Q: The target is the transcriptional activator RamA from Klebsiella pneumoniae: MTISAQVIDTIVEWIDDNLHQPLRIDDIARHAGYSKWHLQRLFLQYKGESLGRYIRERKLLLAARDLRDTDQRVYDICLKYGFDSQQTFTRVFTRTFNQPPGAYRKENHSRAH

The starting nanobody, numbered sequentially like the target, is: EVQLVESGGGLVQPGGSLRLSCAASGFGFRYLAMGWFRQAPGQEREFVALIRGISDRTDYSDSARGRFTISRDNAKNTVYLQMNSLKPEDTGVYFCAASLGHRGRSAEEYDYWGQGTQVTVSS

Computed backbone of the complex, before any changes:
């Protein structure tokens, strides 16, 4: 019990350190030495949310920071975080932040150097 | 957009205690690593403590370890620093900071900062 929770916390920390690139659940499971099913079950049990949701919401937060802090095109930010399409990214982003990525940038952008 | 507001600073006698609070607004507080830094006049900001998002693992500077405790309350979007056994050397402005990515003891790794709250430990 305690050992499994410690392993999940270590995996969370590894995920957090690798969010700057596409992450697939398969890749995380391979890194951790678990089956995909076992990893997702343990993560839900110990963290109270699905692994997929955790990764997506963390990536949306990082995308919002990139919109604020850089001049990267919305398309390039979408690709950076592994969203299937800009249309999908825009829909999920808008649901989360209550405005599309372009409007979010306009309202929050700090000038890049 | 994450905004951080510190409170709880003040004047305290050596050996005394203070509890600092940092209220956060914006989406995703539970995912943020939270840190406390302090700055004495004429000095650079120095790391005091951090607590990671989700895992809640903590780290402390050598000067804070054993005396200070960082904690968080995700329901209130708030991080705390309990400071015990305060010394005049602890005097300074205490800043709350938040990080989305790689985070450690360096101020450069933190993406959002509060305005600071003054702590004065008077001998």
């Amino acid at each position: 019990m305690t050992i499994s929770a410690q392993v999940i916390d270590t995996i969370v920390e590894w995920i957090d350190d690798n969010l700057h690139q596409p992450l697939r659940i398969d890749d995380i499971a391979r890194h951790a030495g678990y089956s995909k099913w076992h990893l997702q079950r343990l993560f839900l049990q110990y963290k109270g949310e699905s692994l997929g949701r955790y990764i997506r919401e963390r990536k949306l937060l990082l995308a919002a920071r990139d919109l604020r802090d850089t001049d990267q095109r919305v398309y390039d930010i979408c690709l950076k975080y592994g969203f299937d399409s800009q249309q999908t990214f825009t829909r999920v982003f808008t649901r989360t932040f209550n405005q599309p990525p372009g409007a979010y940038r306009k309202e929050n952008h700090s000038r890049a150097h | 957009e994450v905004q951080l507001v510190e409170s709880g600073g003040g004047l305290v006698q050596p050996g005394g205690s203070l509890r600092l609070s940092c209220a956060a607004s914006g989406f995703g507080f539970r995912y943020l690593a939270m840190g406390w830094f302090r700055q004495a006049p004429g000095q650079e900001r120095e790391f005091v403590a951090l607590i990671r998002g989700i895992s809640d693992r903590t780290d402390y500077s050598d000067s804070a370890r054993g005396r200070f405790t960082i904690s968080r309350d995700n329901a209130k979007n708030t991080v705390y620093l309990q400071m015990n056994s305060l010394k005049p050397e602890d005097t300074g402005v205490y800043f709350c900071a938040a990080s989305l990515g790689h985070r450690g003891r360096s101020a450069e790794e933190y993406d959002y900062w509060g305005q600071g709250t003054q702590v004065t430990v008077s001998s």

A: Every structure here is a computed model, and every binding outcome is a prediction from those models rather than a measurement.

Q: What does the binder edit Arg52→Tyr do in CDR2?

A: Arg52 forms a salt bridge with target Glu13. The variant scores level with its parent, the best design so far, so the edit is dropped. Tyrosine still rests against Glu13, suggesting that this charge pair is dispensable.

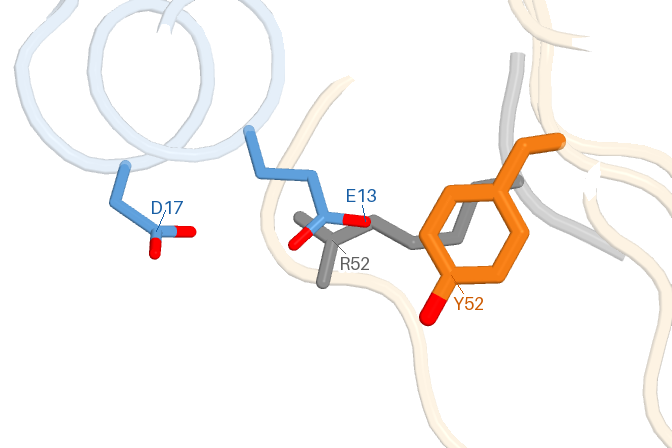
Arg52→Tyr near target Glu13 and Asp17, with the old side chain gray, the new one orange and target residues blue. The close-ups each come from a single predicted structure, whose polar contacts are dashed; the text goes by what most predictions agree on, which may be fewer bonds.

Q: What about Leu100→Tyr in CDR3?

A: Leu100 nestles against target Leu61, Leu62 and Arg65, and its backbone hydrogen-bonds to Arg58. The variant comes out far behind in the prediction. No reliable placement emerges for it; perhaps the ring is too bulky for this helix surface.

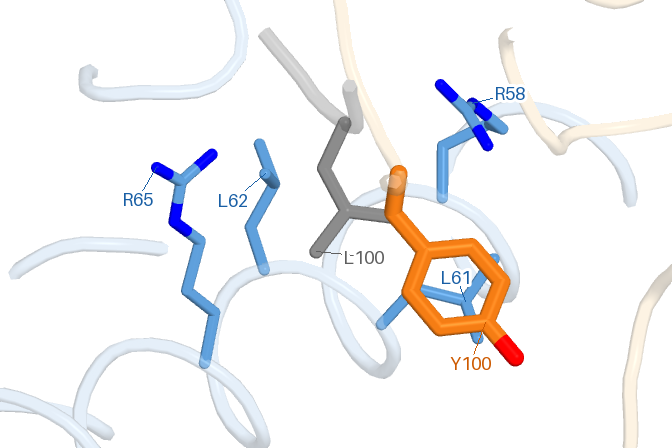
Leu100→Tyr with target Arg58, Leu61, Leu62 and Arg65.

Q: And Ser55→Lys in CDR2?

A: Ser55 touches target Asp9 and hydrogen-bonds to Glu13. The prediction hardly moves. Lysine reaches target Met1 instead of pairing with either acid, which may be why the added charge brings nothing.

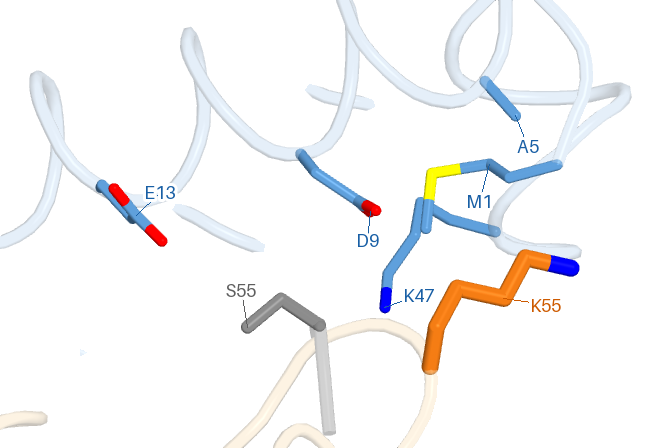
Ser55→Lys near target Met1, Asp9 and Glu13.

Q: How does Leu100→Ile fare?

A: Replacing the leucine that lies on target Leu61, Leu62 and Arg65 gives roughly a tie. Isoleucine keeps those contacts, though the backbone bond to Arg58 goes. An aliphatic side chain of this size seems to suit the patch.

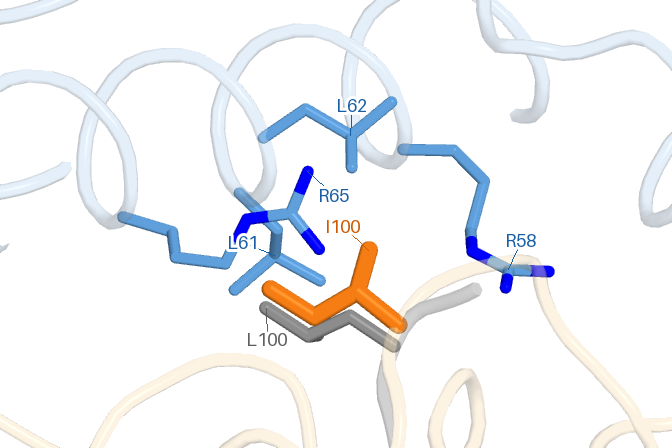
Leu100→Ile with target Arg58, Leu61, Leu62 and Arg65.

Q: What happens with His102→Gln in CDR3?

A: His102 hydrogen-bonds to target Asp17. The variant scores about the same as the parent. Glutamine leans on target Asp16 instead, apparently an even trade.

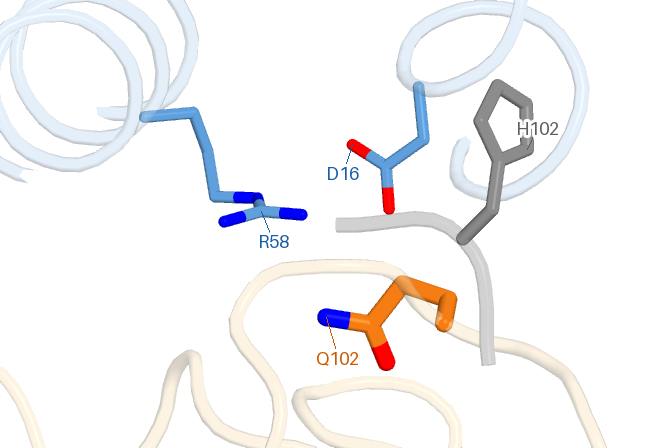
His102→Gln near target Asp16 and Arg58, with the old binder overlaid on the new pose.

Q: And Ile54→Val in CDR2?

A: Ile54 sits against target Val12, Lys47 and Tyr54. The result is essentially unchanged. Valine keeps these neighbors and adds a backbone hydrogen bond to Lys47, so isoleucine's extra carbon looks unnecessary.

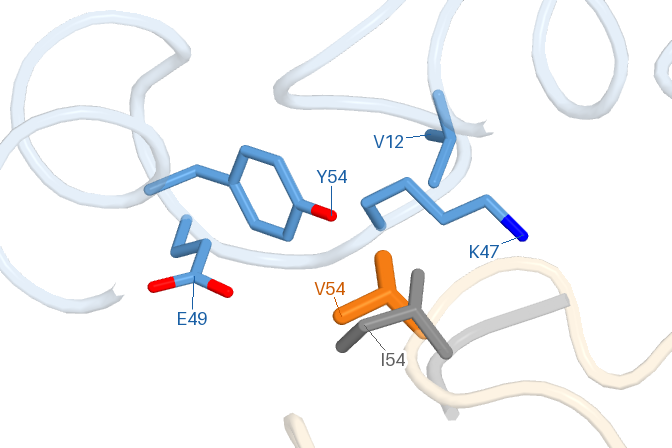
Ile54→Val with target Val12, Lys47, Glu49 and Tyr54.

Q: What does Arg30→Tyr do in CDR1?

A: Arg30 makes salt bridges with target Glu49 and Glu57, although the target's positive Arg53 is close. This variant scores below the parent. Its pose is too uncertain to read, but losing the charge that complements those glutamates is a plausible cause.

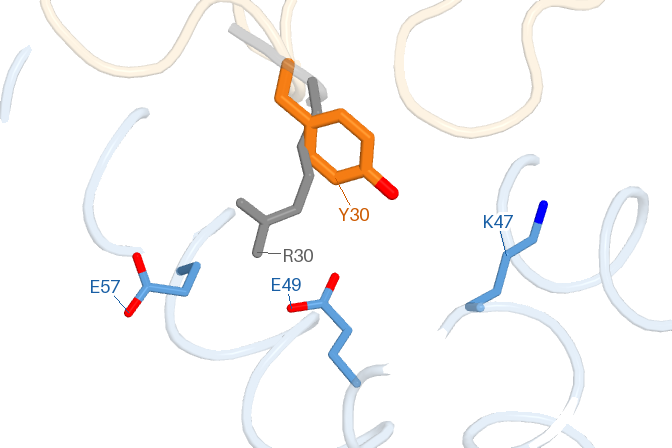
Arg30→Tyr near target Lys47, Glu49 and Glu57.

Q: What about Ile54→Gly?

A: This removes the side chain lying against target Val12, Lys47 and Tyr54. The variant comes out slightly ahead in the prediction and becomes the parent. Glycine's backbone hydrogen-bonds to Lys47, and binder Ser55 settles against target Glu13. Valine makes that backbone bond too, so the small gain may owe more to extra room or flexibility in the loop.

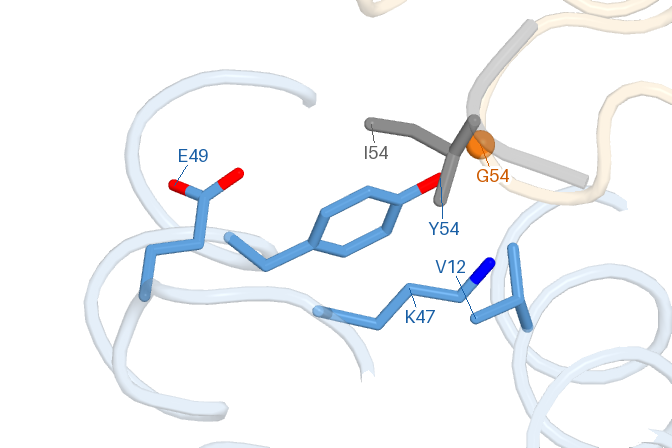
Ile54→Gly with target Val12, Lys47, Glu49 and Tyr54.

Q: How does Tyr112→Gln in CDR3 compare?

A: Tyr112 lies against target Arg68 and hydrogen-bonds to it. Variant and parent score alike. Glutamine only grazes Arg68, which suggests that the ring contributes little.

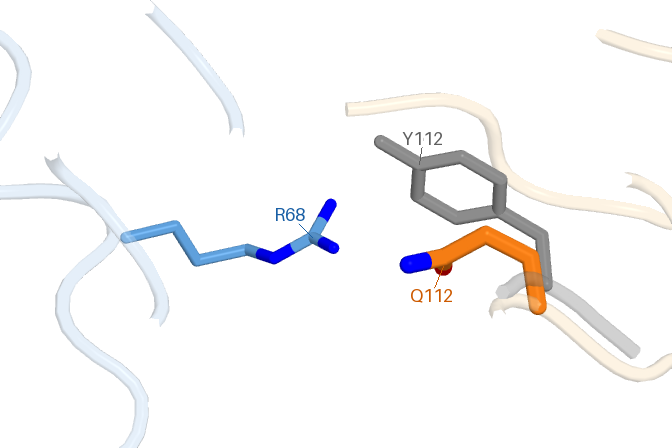
Tyr112→Gln beside target Arg68.

Q: And His102→Asn?

A: In the current parent, His102 has no consistent contact with the target. The variant scores above that parent, and the edit is carried forward. Asparagine hydrogen-bonds to target Asp16 and rests against Arg58. Being shorter than glutamine, it may position its amide better, though the two edits have different parents.

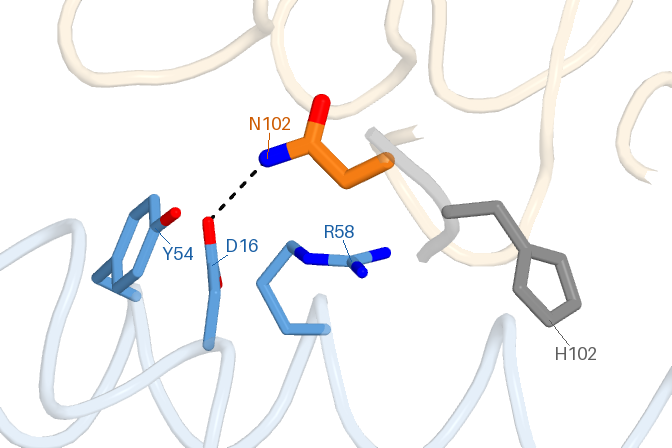
His102→Asn near target Asp16, Tyr54 and Arg58, with the old binder overlaid on the new pose.

Q: What happens with Phe27→Gln in CDR1?

A: Phe27 covers the target's hydrophobic Leu61 and Phe97. The prediction puts this variant far behind. Glutamine finds no stable partner, and binder Leu100 and Asn102 lose their hydrogen bonds to target Arg58 and Asp16, respectively. In this parent, removing the ring seems to unsettle CDR3 as well.

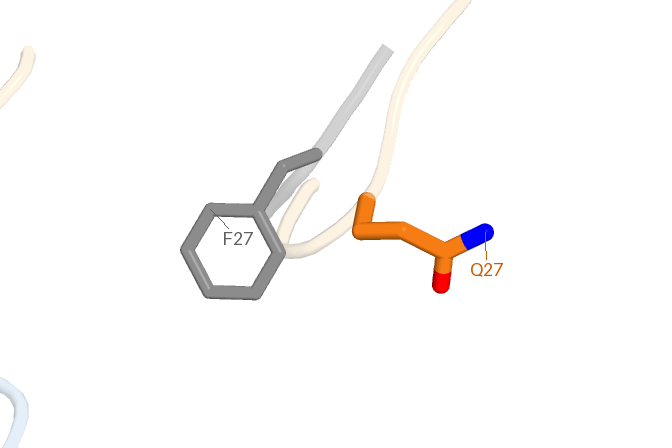
Phe27→Gln, with the old binder overlaid on the new pose and no target residue near enough to draw.

Q: What about Gly101→Glu in CDR3?

A: Gly101 hydrogen-bonds through its backbone to target Arg58. The variant comes out about even, so the parent stays. Glutamate gains a salt bridge to target Arg65 and a hydrogen bond to His20. However, the backbone bond goes, as does binder Arg52's salt bridge to target Glu13, so gains and losses may cancel.

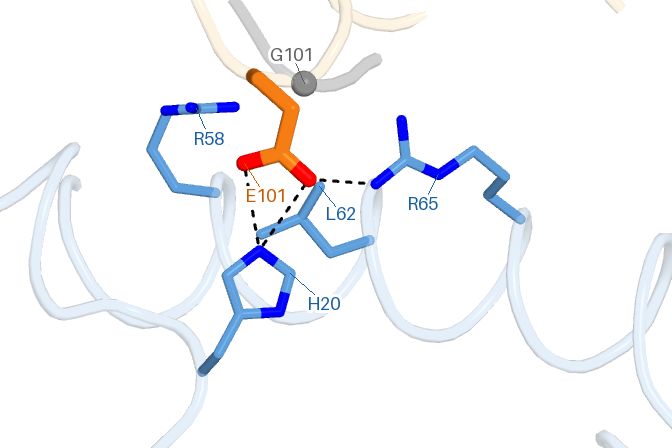
Gly101→Glu with target His20, Arg58, Leu62 and Arg65.

Q: How does Arg52→Lys fare?

A: Arg52 lies against target Glu13 and pairs with its charge. Lysine comes out ahead in the prediction, making this variant the parent. It keeps the same packing and salt bridge, so the contacts do not explain the gain.

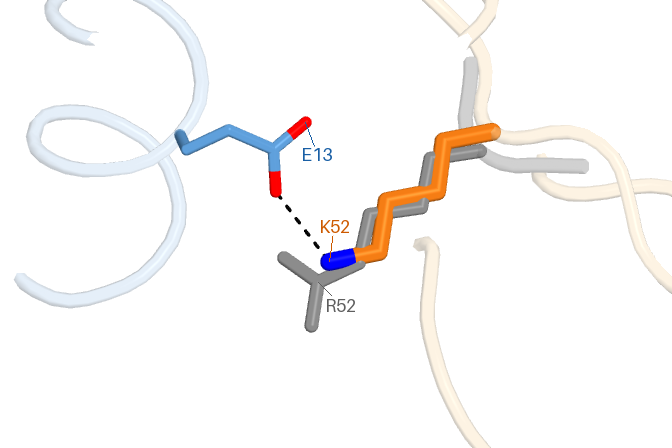
Arg52→Lys beside target Glu13.

Q: What does Phe27→Gln do in this parent?

A: Phe27 still sits on target Leu61 and Phe97. This time the variant scores about level, and the parent stays. Glutamine remains against Phe97, and the CDR3 hydrogen bonds survive. The two parents differ only at position 52, so the cost of losing the ring may depend on how the rest of the binder settles.

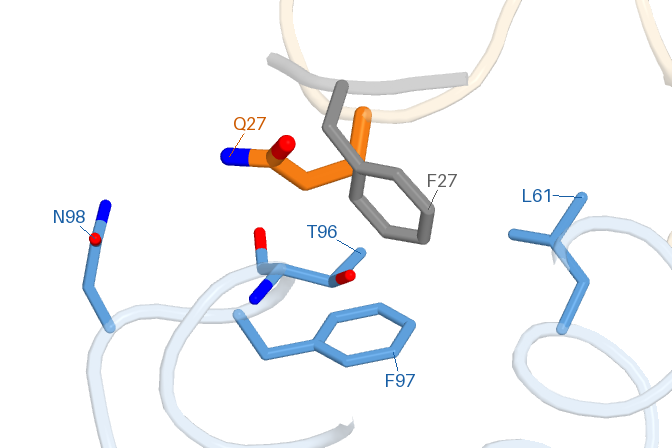
Phe27→Gln near target Leu61, Thr96, Phe97 and Asn98.

Q: And Gly54→Phe?

A: Gly54 offers just a backbone hydrogen bond to target Lys47. The variant scores below the parent. Phenylalanine keeps that bond and touches target Val12, Phe43, Lys47, Glu49 and Tyr54, but binder Ser55 loses contact with target Asp9 and Val12, and binder Tyr31 loses its backbone bond to target Arg58. The ring probably gains its contacts by displacing others.

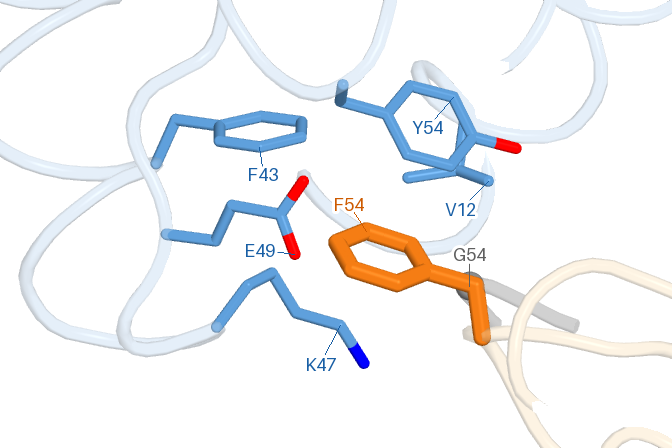
Gly54→Phe with target Val12, Phe43, Lys47, Glu49 and Tyr54.

Q: Which design is best overall?

A: The one carrying Arg52→Lys/Ile54→Gly/His102→Asn. It scores far above the start, and its interface is predicted with moderate confidence.

Its sequence is: EVQLVESGGGLVQPGGSLRLSCAASGFGFRYLAMGWFRQAPGQEREFVALIKGGSDRTDYSDSARGRFTISRDNAKNTVYLQMNSLKPEDTGVYFCAASLGNRGRSAEEYDYWGQGTQVTVSS

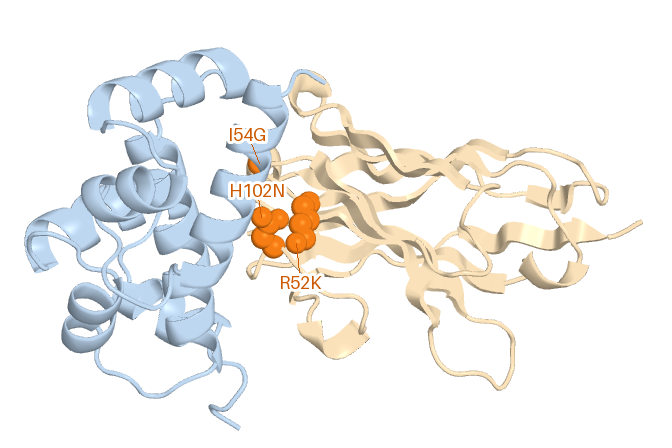
The final complex, with the target pale blue, the binder pale orange and side chains that differ from the start as orange spheres.

Q: What does this target want from a binder?

A: The predictions favor hydrophobic contact around target Leu61, flanked by polar and positive groups facing the target's acids. On the binder, that means leucine or isoleucine at 100 and, as the safer choice, phenylalanine at 27. Binder Tyr31 also lies across this region, though no variant tests it.

Among the polar contacts, they favor binder Arg30 facing target Glu49, binder Lys52 facing target Glu13, and the short amide of binder Asn102 facing target Asp16. Binder position 54 does best small, with glycine slightly ahead.

They disfavor tyrosine at binder positions 30 and 100, and phenylalanine at 54. Added charge at 55 or 101 brings no predicted gain, so a new contact is best weighed against those it displaces.